# Side-chain changes in a minibinder against ATG10

The target is the ubiquitin-like-conjugating enzyme ATG10 from Pichia angusta: MKENVFENNVAQLAHYIRHKCTNVRTERTVIFALACRDNIQLEIVVFYHQTYAAPLLTFRIWQLQVSDDIETRRLVFDQTLIDKLVTRNGSLRVDRRVDPAITLVDHPVLGKPFYQLHPCQSAQLLEDVALQGPESLEFWWNFYSSVLI

The starting design is a minibinder of 68 residues: MIYVLRHYLASDPEEERPVAEEFIDAEPEEISAIVLRKMLAAPGDTYRIFLMDEQGKLELIQELRVRQ

A model of the two together, with the target as the first chain:
Amino acid sequence: MKENVFENNVAQLAHYIRHKCTNVRTERTVIFALACRDNIQLEIVVFYHQTYAAPLLTFRIWQLQVSDDIETRRLVFDQTLIDKLVTRNGSLRVDRRVDPAITLVDHPVLGKPFYQLHPCQSAQLLEDVALQGPESLEFWWNFYSSVLI
Amino acid sequence: MIYVLRHYLASDPEEERPVAEEFIDAEPEEISAIVLRKMLAAPGDTYRIFLMDEQGKLELIQELRVRQ
């Protein structure tokens, strides 16, 4: 996907993302969102990665806990928790061979550790042939977000 | 590791101005217990724990609040 396609449609994508996320906001061309499921909160960051020439879905996990009248929210880097999320959503995926890999990286925009869903070339090719403009971003979001939520 | 503990009053809804800031040298497994002991007298207030790196940059790693 070309960078100008992403940049021209960031606001529409941010609006669309609200179907699954809360606290959706945009700073220039970066989208921030939250998604809660059970006792975890996903901190989601969507941006255009120039080297991959593609939008990326990146995230961190916060664990929510209430014990003895104390509410806590704690940042967690835990592969077991990620595997649990992916397994729970896995039956909704159309083709398992195209499932995105998840890696922990130093975020190119934020300079902090984030998990990254690696771009899938097969999904990108289908998107480029069939869709243009905001519909291609909605397809992209649905494809990648369904791994987690 | 060096942690920074920031204490925010429940009356500050923006939580942008801590009323106290403390530097704590502790092991990662110890920091939550240390902070819990400090917050017993301040129900409704929010505490934030930051990890400080070698450049002095802060990373929020935990928030805690005692229910009223």

The site on ATG10 consists mostly of β-strand residues. The binder's fourth strand pairs with one target strand, with backbone hydrogen bonds joining binder I61, E63 and R65 to target L75, R73 and E71, respectively. Around this pairing the target presents basic side chains (R60, R73, R74, K112), acidic ones (D69, E71) and hydrophobic ones (W62, V66, I70, L75).

All structures, and all gains, losses and neutral effects, are computational estimates, not measurements. Each mutant is built on and compared with the running best, initially the starting design.

## The paired strand and its neighbors

The first mutant is I61V+Q62E. Binder I61 makes a backbone hydrogen bond with target L75, and binder Q62 rests against target R74. The pair is predicted to leave the stability of the complex about the same, and is not kept. V61 and E62 preserve those contacts, while binder R67 gains a salt bridge to target D69.

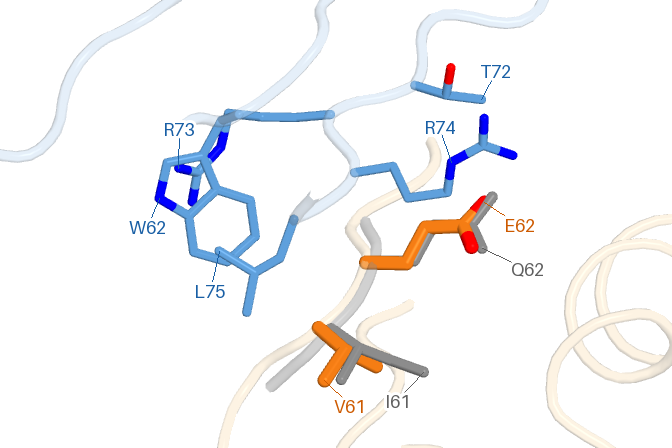
I61V+Q62E near target W62, R74 and L75, with old side chains in gray, new ones in orange and target residues in blue. The close-ups each come from a single predicted structure, whose polar contacts are dashed; only those that persist from model to model count as bonds in the text.

R65K replaces a binder arginine that holds target E71 through both a backbone hydrogen bond and a salt bridge. No appreciable effect on stability is predicted, and R65 stays. Lysine keeps the backbone bond without the salt bridge, and packing against target I70, T72 and K112 is lost elsewhere. The contacts do not explain why these losses cost so little.

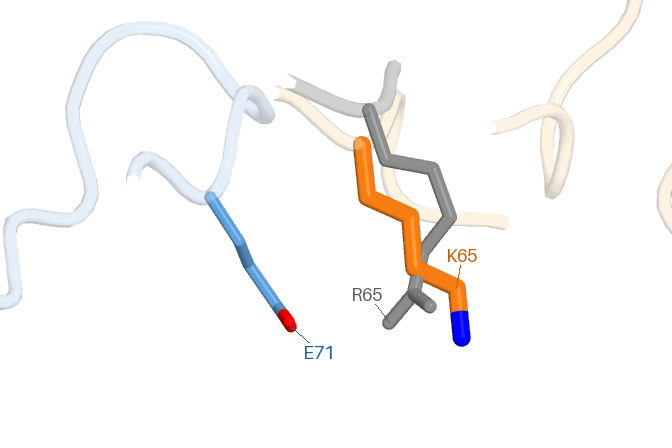
R65K beside target E71.

I61V+E63Q alters the binder residues paired with target L75 and R73, of which E63 also forms a salt bridge with R73. The predicted effect is neutral, so the starting design remains the running best. The backbone pairing survives, Q63 hydrogen-bonds to R73, and binder K57 reaches the backbone of target G111. A neutral polar group may be able to stand in for the charge at position 63.

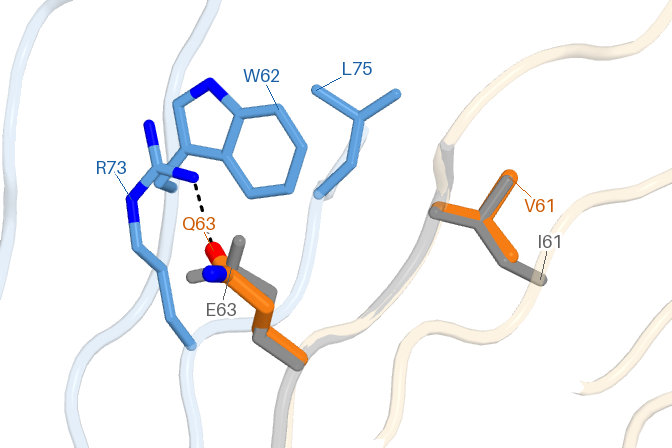
I61V+E63Q with target W62, R73 and L75.

Q55D+E63Q+L64Y changes a binder loop residue with no persistent target contact (Q55), the partner of target R73 (E63) and a leucine lying against target T72 (L64). This mutant is predicted to destabilize the complex and is set aside. The binder cannot be placed reliably, so its new contacts are unknown and no single change can be blamed.

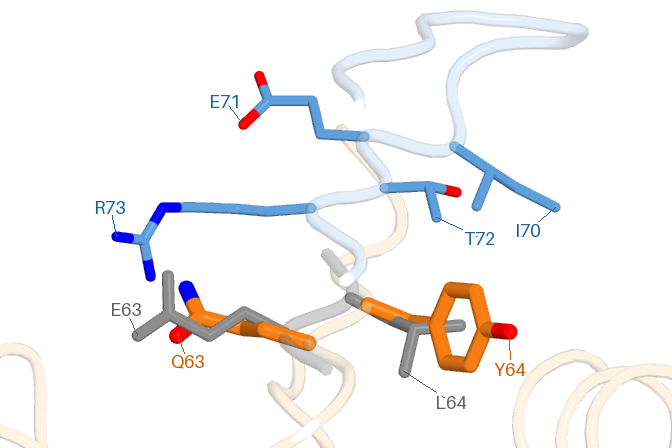
The E63Q and L64Y changes, with target I70, E71, T72 and R73.

Q62E alone puts an acid in place of the binder glutamine that lies against target R74. It is predicted to stabilize the complex slightly and becomes the running best. E62 keeps the packing and adds a salt bridge to R74. Glutamate has nearly the shape of glutamine, so the small gain probably comes from its charge.

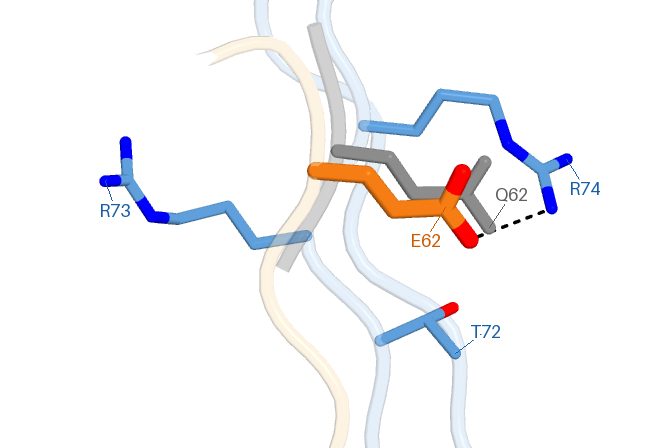
Q62E with target T72, R73 and R74.

In S32W+E63D, the old serine sits in the binder's first helix and only grazes target R74, while the old glutamate meets target R73 through backbone pairing, packing and a salt bridge. Strong destabilization is predicted, and neither change is kept. No dependable binding geometry emerges. Tryptophan may crowd the interface, or aspartate, which is short and poorly suited to strands, may weaken the pairing.

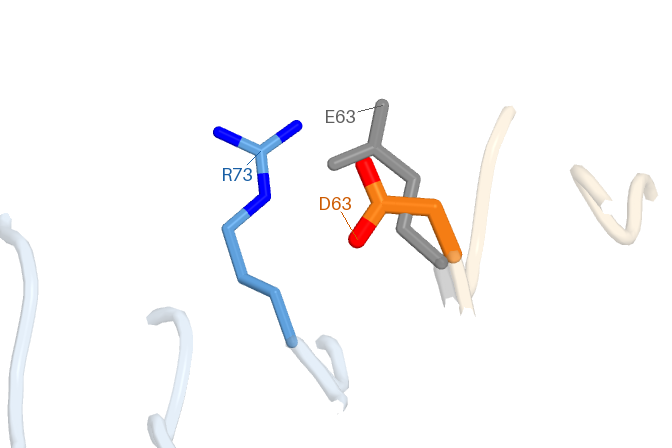
The E63D change beside target R73.

L64F enlarges the binder side chain that contacts target T72. The complex is predicted to be about as stable as before, and the running best is unchanged. F64 touches both T72 and I70 of the target, but binder L36 loses its own contact with I70. One hydrophobic contact appears to be traded for another.

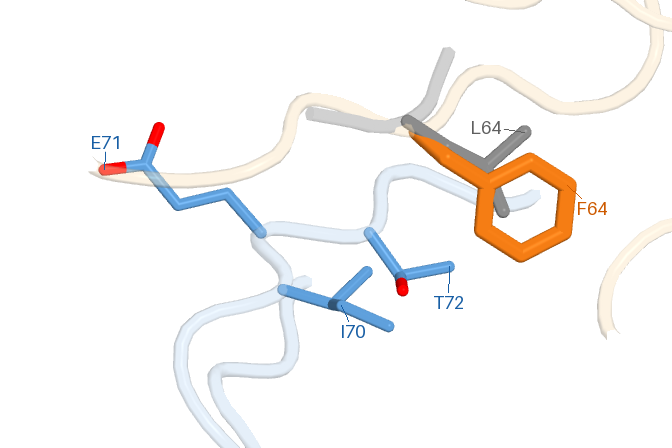
L64F with target I70, E71 and T72.

E59D+E63Q+L64F spans much of the binder strand. E59 forms a salt bridge with target R60 and leans on target K112, E63 engages target R73, and L64 contacts target T72. Together the changes are predicted to stabilize the complex, and all three join Q62E in the running best.

D59 now forms salt bridges with both R60 and K112, Q63 keeps only the backbone bond to R73, and F64 again takes over target I70 from binder L36. A better fit of aspartate between the basic residues is a plausible reason, given that L64F alone is neutral. However, E59D is not tested separately, so the gain belongs to the combination.

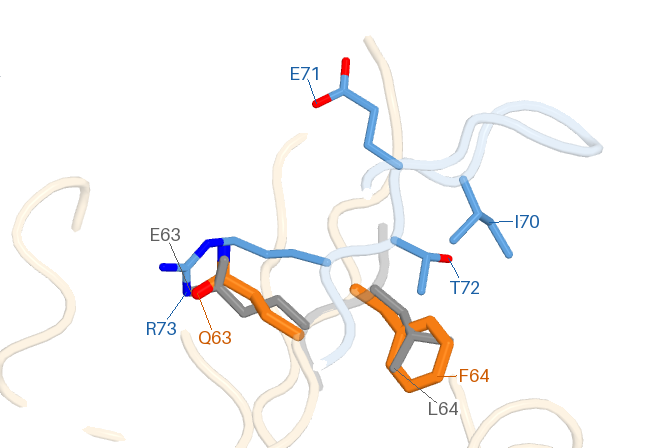
The E63Q and L64F changes, with target I70, E71, T72 and R73.

## The strand and the C-terminal loop

M39Y+L60A+R67Y changes three separate contacts. Binder M39 brushes target I70 from a loop, binder L60 rests on target W62, and binder R67 lies against target V66, D69 and E71, with a backbone bond to D69 and a salt bridge to E71. The mutant is predicted to destabilize the complex greatly and is dropped. Its position on the target is uncertain. Reduced cover for W62, loss of the positive charge near E71 and added bulk at position 39 could each contribute.

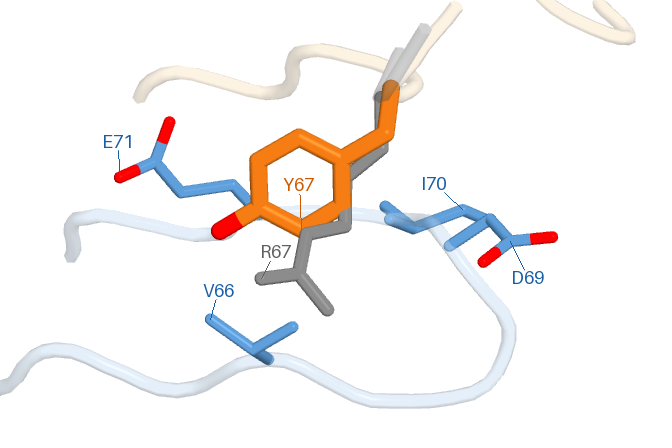
The R67Y change with target V66, D69, I70 and E71.

I61V, now on its own, trims a methyl group from the binder residue that both pairs with and packs against target L75. The prediction is a large destabilization, so I61 stays. V61 retains both kinds of contact, while target I70 shifts from binder F64 back to L36. These small differences do not account for the size of the loss. Because the earlier mutants containing I61V are neutral, its effect seems to depend on the surrounding sequence.

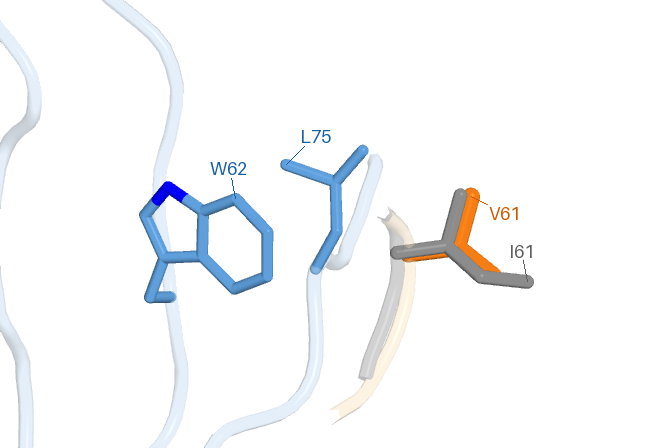
I61V with target W62 and L75.

E62D+R67W shortens the binder glutamate that touches target T72 and forms a salt bridge with target R74, and replaces the arginine lying against target V66, D69 and E71. These changes are predicted to destabilize the complex severely and are not carried forward. The modelled arrangement is too uncertain to assign contacts. Both mutants with an aromatic residue at position 67 fare badly, which suggests a preference for arginine, although each carries other changes.

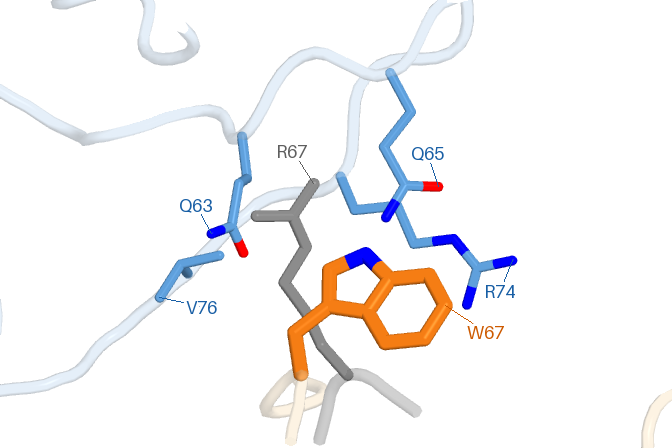
The R67W change, with the old binder laid onto the new pose, near target Q63, Q65, R74 and V76.

E62Q removes the charge from that same binder glutamate, the neighbor of target T72 and R74. It is predicted to destabilize the complex, and E62 is retained. Glutamine still lies against both target residues but cannot form the salt bridge. This mirrors the earlier Q62E result and supports a role for the charge pair.

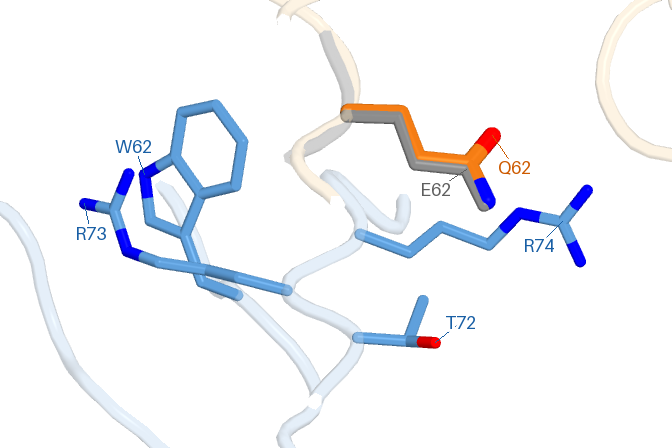
E62Q with target W62, T72, R73 and R74.

Q63L puts a hydrophobic side chain at a binder position whose only contact is a backbone hydrogen bond with target R73. A large loss of stability is predicted, and Q63 stays. The binder no longer adopts a well-defined position. The backbone contact alone does not explain this, but the surroundings of R73 may favor a long polar side chain such as glutamine or glutamate.

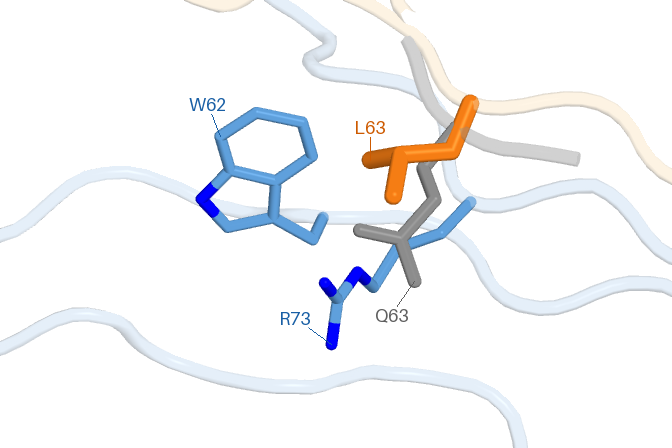
Q63L with target W62 and R73.

## The strand and its periphery

A42R+F50Y changes a binder loop residue and a residue of the third strand, neither in regular contact with ATG10. Predicted stability is essentially unchanged, and the running best stands. R42 and Y50 also make no lasting contact with the target, which probably explains the tolerance.

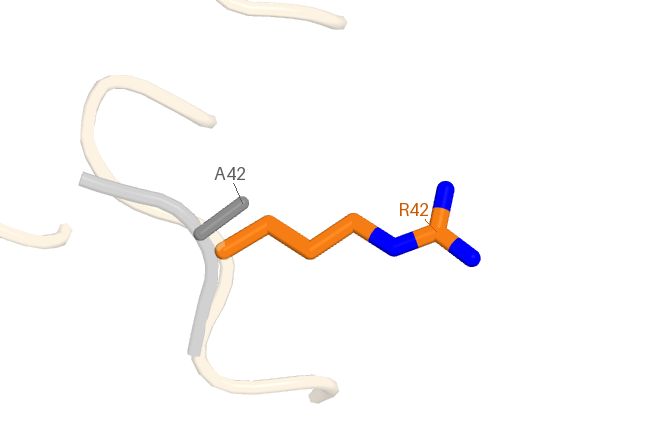
The A42R change, with no target residue close enough to be drawn.

I61E introduces an acid where the binder's isoleucine pairs with and lies against target L75. This change is predicted to destabilize the complex strongly and is discarded. No reliable bound arrangement is found. A carboxylate is likely a poor partner for the leucine, since it would shed water without gaining an opposite charge.

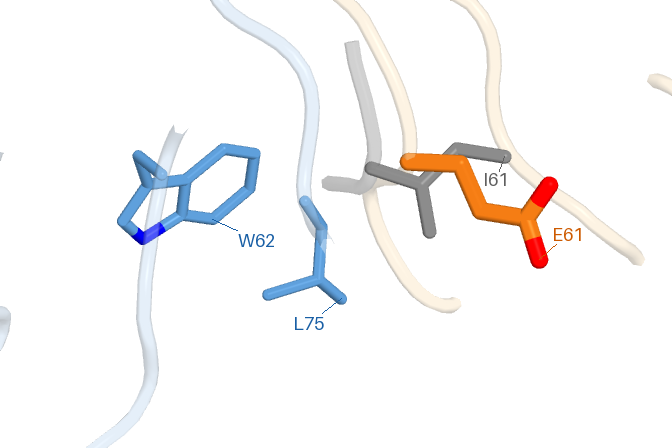
I61E with target W62 and L75.

K57A truncates a lysine early in the binder's fourth strand that hydrogen-bonds to the backbone of target L110. The complex is predicted to be much less stable, so K57 remains. Alanine makes no persistent target contact, and target I70 again passes from binder F64 to L36. The lysine may tether this end of the strand, with effects on how the rest of it sits.

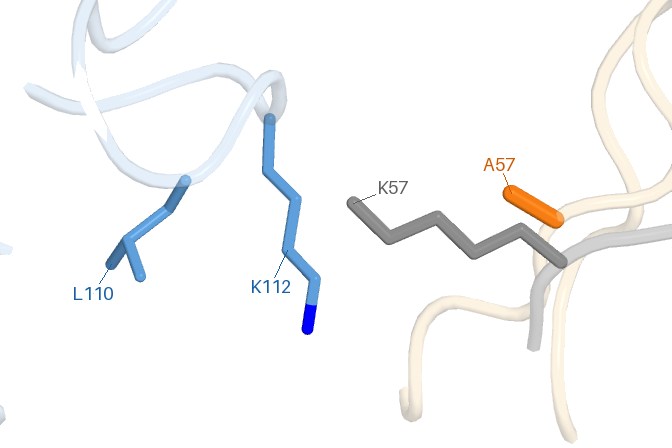
K57A with target L110 and K112.

S32D+I61W+E62V changes the binder serine at the fringe of target R74, the isoleucine against target L75, and the glutamate that touches target T72 and pairs its charge with R74. The combination is predicted neither to stabilize nor to destabilize the complex, and is not adopted. W61 keeps the backbone bond and packing with L75, V62 touches only R74, and D32 now supplies the salt bridge to it. An acid on the helix may compensate for the one removed from the strand.

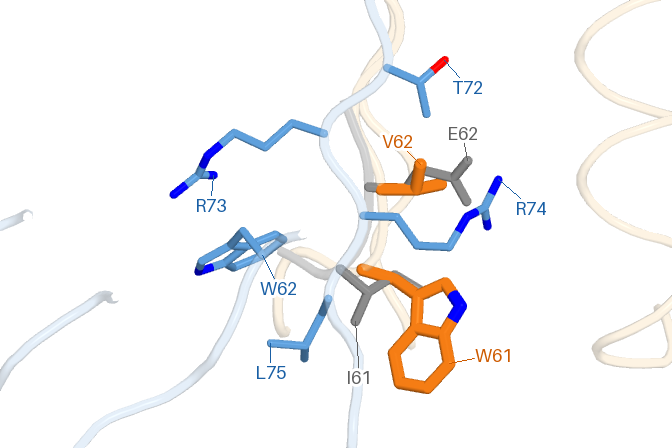
The I61W and E62V changes, with target W62, T72, R74 and L75.

E15L+A41Y replaces two binder loop residues, neither of which has a consistent contact with the target. The mutant is predicted to stabilize the complex and becomes the running best. Y41 settles against target I70, as does binder V66, while L15 makes no lasting target contact. Fuller burial of I70 is the likely reason, although the two changes are not tested separately.

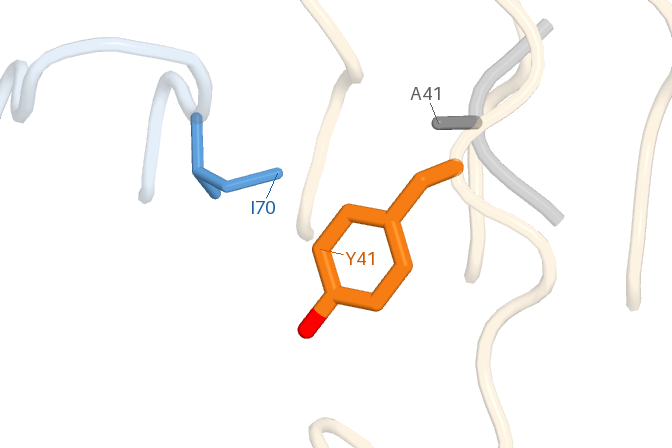
The A41Y change beside target I70.

## The whole interface

The best design overall carries E15L+A41Y+E59D+Q62E+E63Q+L64F: MIYVLRHYLASDPELERPVAEEFIDAEPEEISAIVLRKMLYAPGDTYRIFLMDEQGKLDLIEQFRVRQ

Relative to the starting design, these changes are predicted to stabilize the complex greatly. Confidence in the modelled interface is moderate.

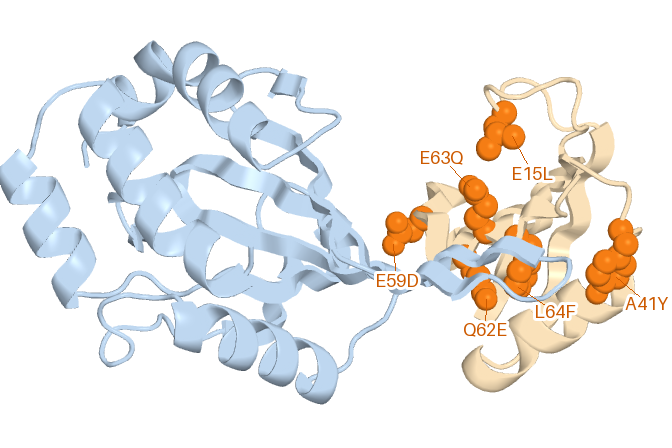
The final complex, with the target in pale blue, the binder in pale orange and side chains that differ from the start as orange spheres.

The predictions favor a binder that pairs its backbone with target L75, R73, E71 and D69 through positions 61, 63, 65 and 67, and matches the nearby side chains in charge and shape. Acids suit the basic part of the site, with binder D59 between target R60 and K112 and binder E62 against target R74. An acid at binder position 32 may be another route to R74. Binder K57 is worth keeping for its reach to the target backbone.

The hydrophobic parts of the site favor nonpolar cover. Binder Y41, F64 and V66 gather around target I70, binder L60 lies on target W62, and binder I61 meets target L75. Isoleucine is the safest choice at position 61, where tryptophan is tolerated in one combination and valine only in some backgrounds. Position 63 favors glutamine or glutamate, and position 65 accepts arginine or lysine in the starting design.

The clearest predicted liabilities in the binder are glutamate at 61, leucine at 63, alanine at 57 and uncompensated loss of the charge at 62. Aromatic residues at 32, 39 or 67, aspartate at 62 or 63, alanine at 60 and tyrosine at 64 also call for caution, though the evidence against them comes only from mutants with several changes.